# Side-chain swaps in an antibody Fv designed against acyl carrier protein

Target, acyl carrier protein: MSRTFTLDDLKRILLEGSGAPDGADLDGDILDTEFTDIGYDSLALLETTSRVEREYGIELDESLVGDASTPRALLDAVSAHLQAQPA

Starting Fv: VH: QVQLQESGPGLVKPSQTLSLTCSFSGFSFSTTGLVVGWIRQPSGKGLEWLAHIYSGGSTYYNPSLKSRLTISKDTSKNQVSLKITSVTAADTAVYFCARGRGMFIVIDSWGQGTLVTVSS VL: DIQMTQSTSSLSASVGDRVTITCRASQSVHGFLNWYQQKPGKAVKLLIYWASNLQSGVPSRFSGSGSGTDYTLTISSLQQEDFATYFCQQAVSEPLTFGQGTKLEIK

Here is the predicted structure of the unmutated complex.
Amino acid sequence: MSRTFTLDDLKRILLEGSGAPDGADLDGDILDTEFTDIGYDSLALLETTSRVEREYGIELDESLVGDASTPRALLDAVSAHLQAQPA
Amino acid sequence: QVQLQESGPGLVKPSQTLSLTCSFSGFSFSTTGLVVGWIRQPSGKGLEWLAHIYSGGSTYYNPSLKSRLTISKDTSKNQVSLKITSVTAADTAVYFCARGRGMFIVIDSWGQGTLVTVSS
Amino acid sequence: DIQMTQSTSSLSASVGDRVTITCRASQSVHGFLNWYQQKPGKAVKLLIYWASNLQSGVPSRFSGSGSGTDYTLTISSLQQEDFATYFCQQAVSEPLTFGQGTKLEIK
Repeated sequence: MSRTFTLDDLKRILLEGSGAPDGADLDGDILDTEFTDIGYDSLALLETTSRVEREYGIELDESLVGDASTPRALLDAVSAHLQAQPA
Repeated sequence: QVQLQESGPGLVKPSQTLSLTCSFSGFSFSTTGLVVGWIRQPSGKGLEWLAHIYSGGSTYYNPSLKSRLTISKDTSKNQVSLKITSVTAADTAVYFCARGRGMFIVIDSWGQGTLVTVSS
Repeated sequence: DIQMTQSTSSLSASVGDRVTITCRASQSVHGFLNWYQQKPGKAVKLLIYWASNLQSGVPSRFSGSGSGTDYTLTISSLQQEDFATYFCQQAVSEPLTFGQGTKLEIK
């Protein structure tokens, strides 16, 4: 059984864990914008990936997290992991 | 082929502003995901991160020095600059410019360092 | 702040020895731990990034391991050119912090 991880899911988790950075437009075109340009730092990304791991019952490799500097990269990494793992 | 070179005053008097410039080559600082920053090392001591700036313009400072630090970039000149105000003898160190990548920063290129001495 | 501790400040070994240098973080760094080599008069060089990834151009005798708070750098067969000081650095949170260094002296 596969589960999905969407941009809306990512936005929700970012807001729950770290909130919206000042002046950030999370409803804009953020897919290919660096997390640091959106206003999120490494701690925010760690919190986000920790929440993803907990919510989806998965364990993300540190190289996948470390390489995920944009929302698209993180979505792709998590989605690939979910497709490889039974629920 | 990535090279970074620090330029600084050598000697600075207490209470003055220390200005450092990093000139780099072998990469474009318009590439996303890159960061350039400053690390210092007092003689016989460890490394202390000071500040960094992402190619997109976001800046980050060591909280213990934040009120005294200003980092800026000039992408067209391939330069990053650091200012430290109100220096004391505790600011005497070798200052390194360094390039990193990613949000979990990997410092993959360092300059040779430049010694700055704060002395009357 | 995350404090990085290298419990050994100086280490002596012979060419050909297997050498292990340790680094401990005050809290988990989640595998985002880098190792650097500093030689007198030379630029600092990245060896290992994110615990275990060998940087391009670094000899394969260098390797890294560890997780959570405890990390190691291993040199499998020490060479004369490996005389240097070795630093760990956490990349999880600002301020970025370094271990105090381990000076490796060749007998």

The site is a largely helical, acidic surface of the target with a hydrophobic patch around L45, L46 and V65. From CDR-H3, heavy M103 lies against target F35, T36, D41 and L45, while heavy F104 covers target S42, L45, L46, V65 and G66. Light F32 and W50 meet the target stretch from E62 to D67, and heavy T32 and Y54 meet target E34 and T36, respectively.

Binder residues are labelled heavy or light and numbered sequentially along each chain. All structures and outcomes are computed rather than measured, so each effect on binding is at best a plausible estimate.

## Trial 1

Heavy G56->R / light S93->P / light E94->R leaves predicted binding about level with the starting design, which remains the baseline. Light R94 removes a like-charge pairing with target D41, but it only grazes that residue, as heavy R56 does target D37. Light P93 loosens the contact with target L43. Neither arginine forms a salt bridge, which may be why the added positive charge brings no net benefit.

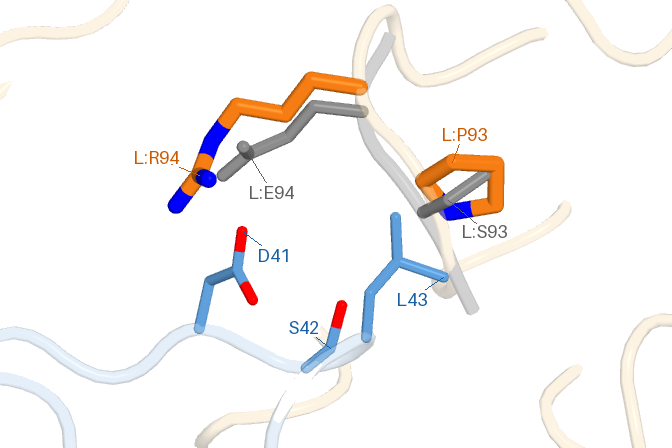
Light S93->P / light E94->R near target D41, S42 and L43, with old side chains gray, new ones orange and target residues blue. Here and below, any dashes link polar atoms that lie close in one sampled model; the text follows the consensus of the predictions, so the two can differ.

## Trial 2

Heavy Y54->L / heavy M103->W causes a large predicted loss. In the baseline, heavy Y54 rests on target T36 and heavy M103 fits among target F35, T36, D41 and L45. The variant cannot be placed reliably. A rigid indole may not fit where flexible methionine does, although losing the tyrosine ring could also matter.

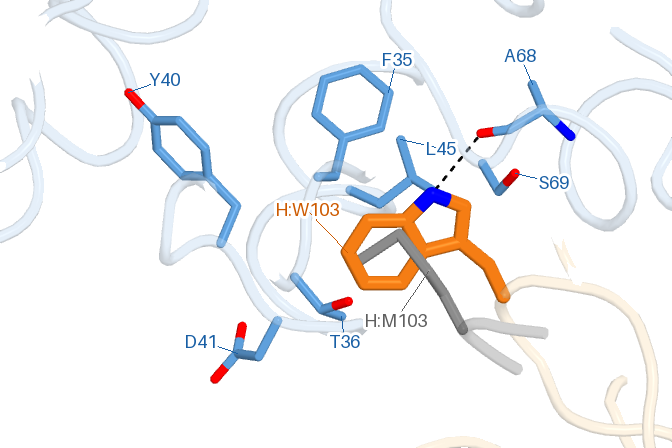
Heavy M103->W among target F35, T36, D41 and L45.

## Trial 3

With light H30->R / light F32->R, predicted affinity falls sharply. These CDR-L1 rings normally touch target L46 (light H30) and target E62, V65 and G66 (light F32), and no dependable binding mode emerges without them. Despite the nearby glutamate, arginines are probably poor substitutes on this partly nonpolar surface.

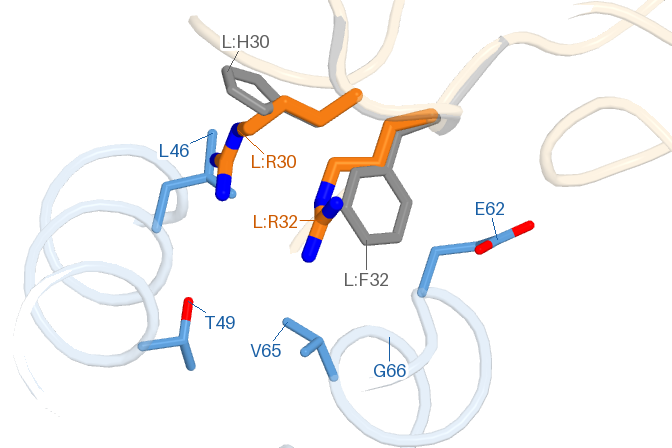
Light H30->R / light F32->R, overlaid on the baseline pose, near target L46, E62, V65 and G66.

## Trial 4

Predicted binding is much weaker after light F32->N / light N53->L / light S93->G. The swaps remove the ring over target E62, V65 and G66, alter a marginal contact with target S63, and delete the side chain against target L43. The resulting complex is uncertain. Loss of the ring is a plausible cause, as is a more flexible CDR-L3.

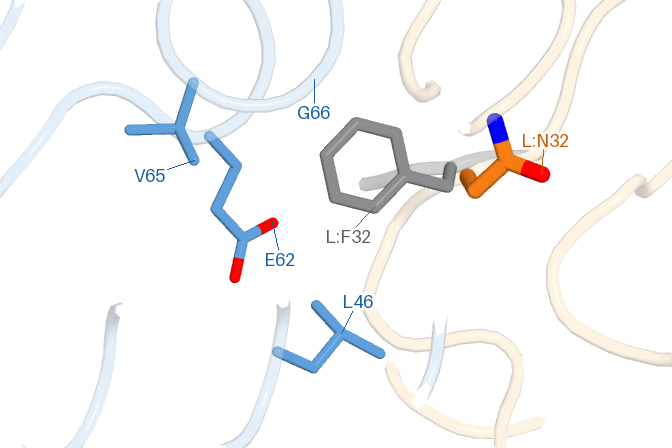
Light F32->N beside target L46, E62, V65 and G66.

## Trial 5

Heavy G33->Y / heavy M103->Y / light F32->Y gives a large predicted loss. Heavy G33, at the edge of target E34, gains a bulky ring, another ring replaces the methionine against target F35 and L45, and light F32 gains a hydroxyl. Crowding is possible, but with no trustworthy structure the three effects cannot be separated.

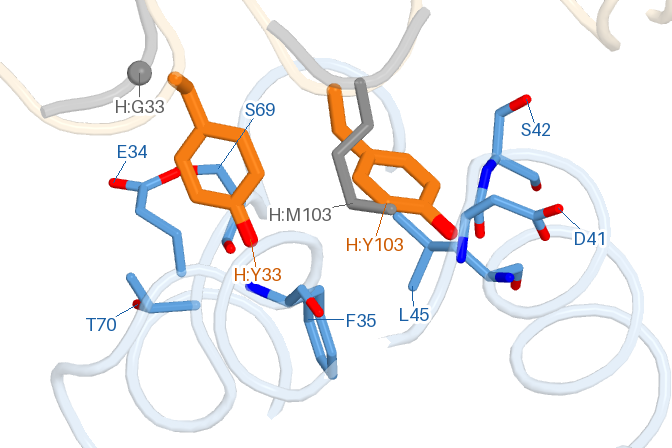
Heavy G33->Y / heavy M103->Y, superimposed on the baseline pose, near target E34, F35, D41 and L45.

## Trial 6

Predicted affinity drops steeply with heavy M103->T / light F32->I / light V92->Y. All three positions touch the target in the baseline, where light V92 leans on target L46 and hydrogen-bonds through its backbone to target S42. The variant finds no settled orientation. Threonine may be too short to replace methionine, isoleucine lacks a flat face, and tyrosine may overfill the valine's space.

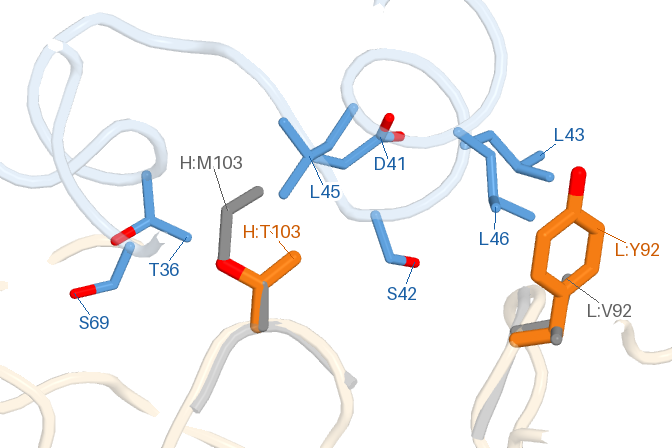
Heavy M103->T / light V92->Y, overlaid on the baseline pose, near target T36, S42, L45 and L46.

## Trial 7

Heavy S58->A / light G31->S / light E94->Q yields a predicted gain and becomes the baseline. Light S31 hydrogen-bonds to target E62, where glycine makes no lasting contact. Light Q94 makes no steady contact but removes the negative charge beside target D41, and heavy A58 settles against target T36. Any of these could contribute.

Elsewhere, heavy Y60 now touches target T36 and hydrogen-bonds to its backbone, while heavy T32 loses its hold on target E34.

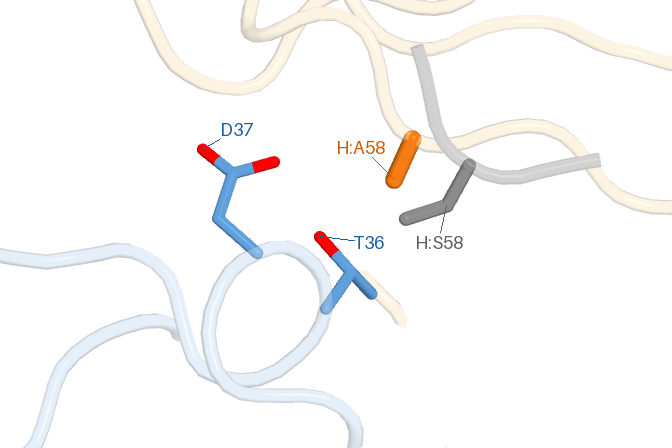
Heavy S58->A beside target T36 and D37.

## Trial 8

Predicted binding is stronger with heavy F29->L / light F32->Y, and both swaps are carried forward. Light Y32 keeps a ring against target E62 and adds a hydrogen bond to its backbone, though the contact with target G66 lapses. Heavy T32 returns to target E34, the heavy G33 backbone hydrogen-bonds to that residue, and heavy Y60 draws back from target T36.

The new hydroxyl is the more direct explanation, since heavy position 29 has no steady target contact, but the leucine could reshape CDR-H1. The loss in trial 5, which shares the tyrosine, thus probably stems from its heavy-chain swaps.

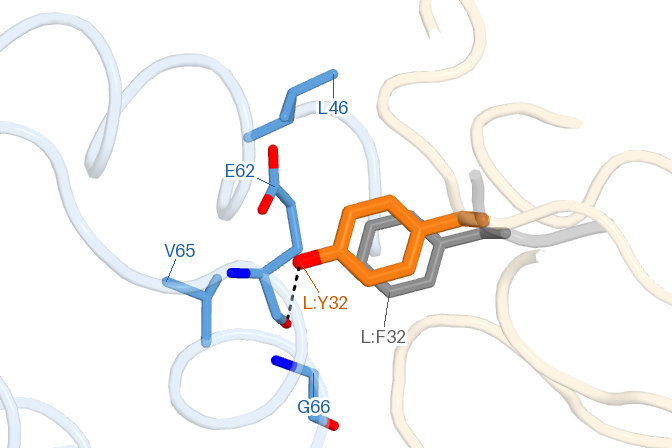
Light F32->Y beside target L46, E62, V65 and G66.

## Trial 9

Heavy T32->N makes no appreciable difference to predicted binding, so the baseline stands. Threonine and asparagine both rest against target E34, suggesting that either small polar side chain serves at this edge.

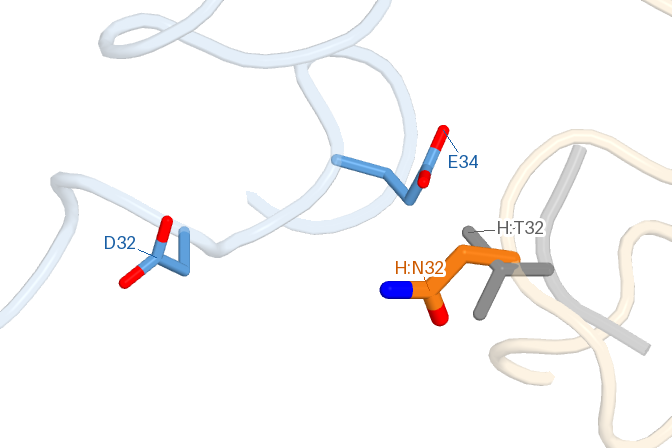
Heavy T32->N near target D32 and E34.

## Trial 10

Predicted affinity is essentially unchanged by light H30->N, and the swap is not kept. Asparagine preserves the contact that histidine makes with target L46, so a ring appears unnecessary here.

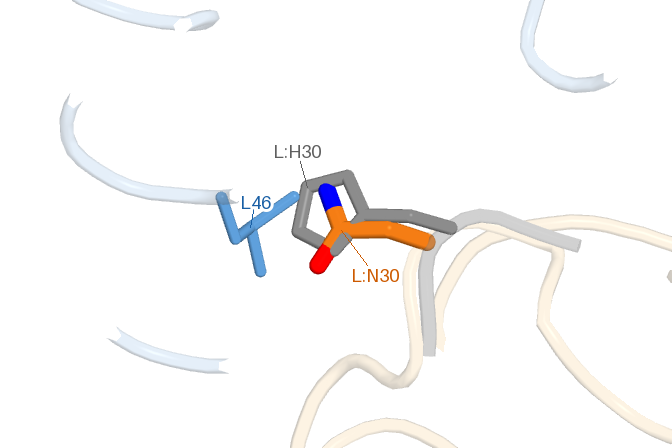
Light H30->N next to target L46.

## Trial 11

Light Y32->F / light A91->G makes predicted binding far weaker. Phenylalanine touches target E62 and G66 but cannot hydrogen-bond to the E62 backbone, and light G91 gives up a faint contact with target S42. The missing hydroxyl may explain part of the loss. Earlier baselines accommodate phenylalanine, however, so glycine may also unsettle CDR-L3.

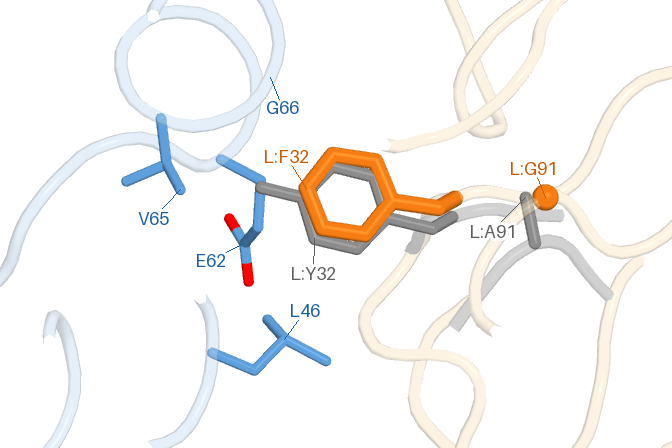
Light Y32->F / light A91->G with target L46, E62, V65 and G66.

## Trial 12

A large predicted loss follows heavy Y60->K / light Y32->P. In the baseline, heavy Y60 only brushes target T36, Y40 and D41, whereas light Y32 both contacts and hydrogen-bonds to target E62. The variant's placement is unresolved. Proline is the likelier cause, because it removes the aromatic ring and hydroxyl and constrains the loop backbone.

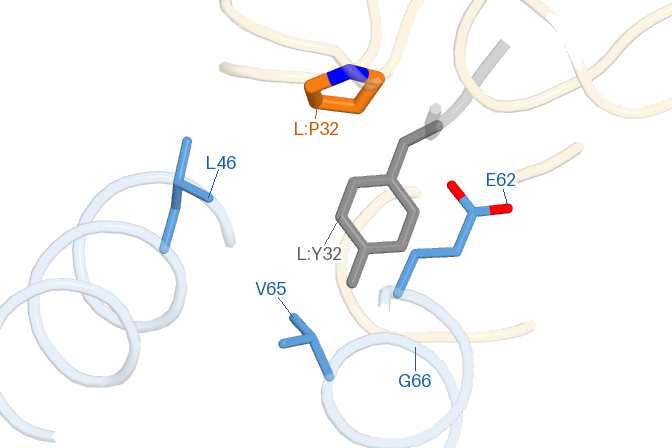
Light Y32->P beside target L46, E62, V65 and G66.

## Trial 13

With heavy Y54->L / heavy A58->N / heavy F104->N, predicted affinity falls far below the baseline. The first two swaps alter contacts with target T36, and the third puts a small amide in place of the ring covering target L45, L46 and V65. No reliable complex results. Uncovering that hydrophobic patch is probably costly, although the heavy Y54 swap also features in the loss of trial 2.

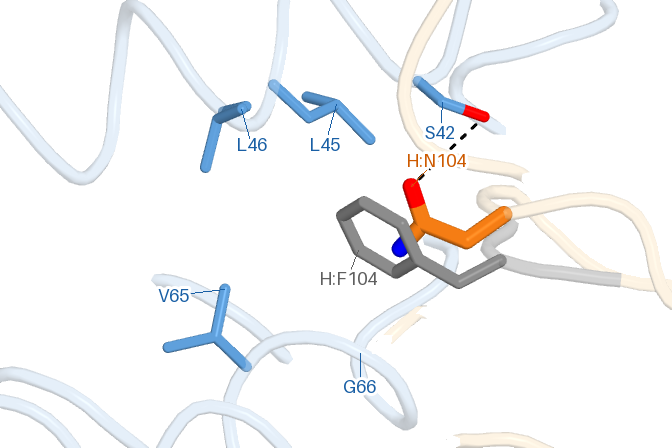
Heavy F104->N among target S42, L45, L46, V65 and G66.

## Trial 14

Predicted affinity rises with light P95->R, which joins the baseline. Neither proline nor arginine has a steady target contact, so the effect appears indirect. Neighbouring light Q94 now lies against target S42 and hydrogen-bonds to it through its own backbone, and heavy Y60 regains target T36. Replacing proline may let CDR-L3 approach the target more closely.

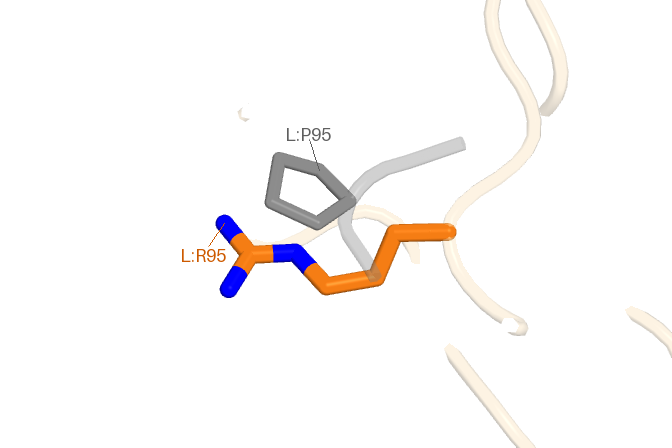
Light P95->R, with no target residue near enough to be drawn.

## Trial 15

Heavy G33->E / heavy G56->Y / light Q94->S greatly weakens predicted binding and is set aside. In the baseline, heavy G33 skirts target E34 and S69, heavy G56 skirts target E34 and D37, and light Q94 engages target S42. The variant has no well-defined pose. Glutamate may be repelled by target E34, tyrosine may crowd the edge, and serine offers target S42 less surface, but no swap is isolated.

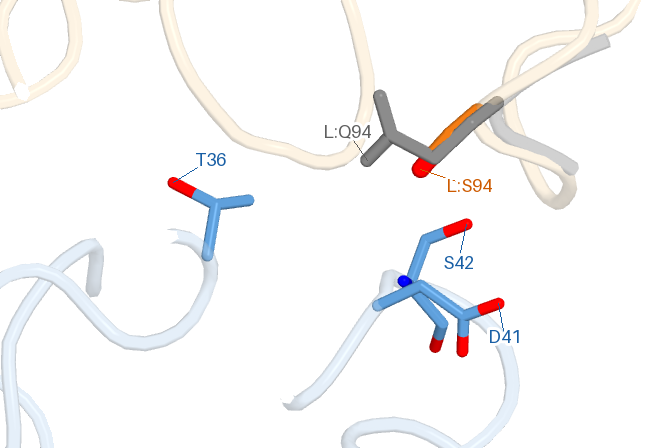
Light Q94->S, laid over the baseline pose, near target T36, D41 and S42.

## The resulting design and what the target favors

The best design is that of trial 14: VH: QVQLQESGPGLVKPSQTLSLTCSFSGFSLSTTGLVVGWIRQPSGKGLEWLAHIYSGGATYYNPSLKSRLTISKDTSKNQVSLKITSVTAADTAVYFCARGRGMFIVIDSWGQGTLVTVSS VL: DIQMTQSTSSLSASVGDRVTITCRASQSVHSYLNWYQQKPGKAVKLLIYWASNLQSGVPSRFSGSGSGTDYTLTISSLQQEDFATYFCQQAVSQRLTFGQGTKLEIK

It carries heavy F29->L / heavy S58->A / light G31->S / light F32->Y / light E94->Q / light P95->R. Its predicted binding is much stronger than that of the start, and its interface is modelled with confidence.

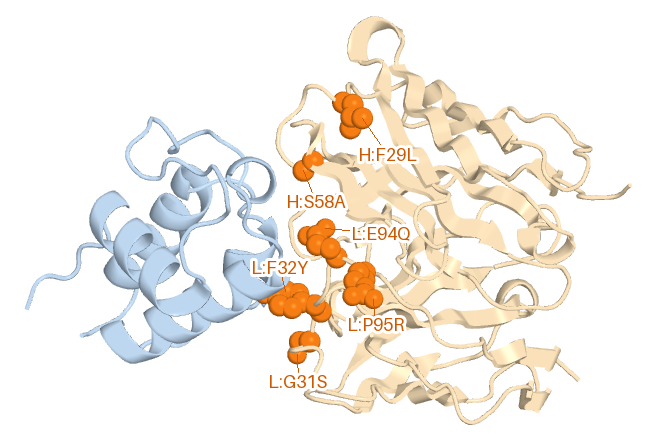
The whole final complex, with the target pale blue, the binder pale orange and side chains that differ from the start as orange spheres.

The predictions favor a hydrophobic centre, with flexible heavy M103 against target F35 and L45 and aromatic heavy F104 over target L45, L46 and V65. Rings flank it: light Y32 on target E62, light W50 on target S63, G66 and D67, and heavy Y54 and Y60, alongside small A58, on target T36. Tyrosine appears preferable at light 32, although its hydrogen bond is not retained in the final model.

At the rim, they favor neutral hydrogen bonds, from light S31 to target E62, from heavy S55 to target E34, and from the light V92 and Q94 backbones to target S42. Arginine is preferred to proline at light 95, apparently for its effect on the loop, and heavy 32 and light 30 tolerate asparagine.

The features to avoid are inferred from combined swaps and are less certain. They are acidic side chains near target E34 or D41, bulk at heavy 33, rings or a short branched residue at heavy 103, and loss of the aromatic ring at heavy 54, heavy 104 or light 32.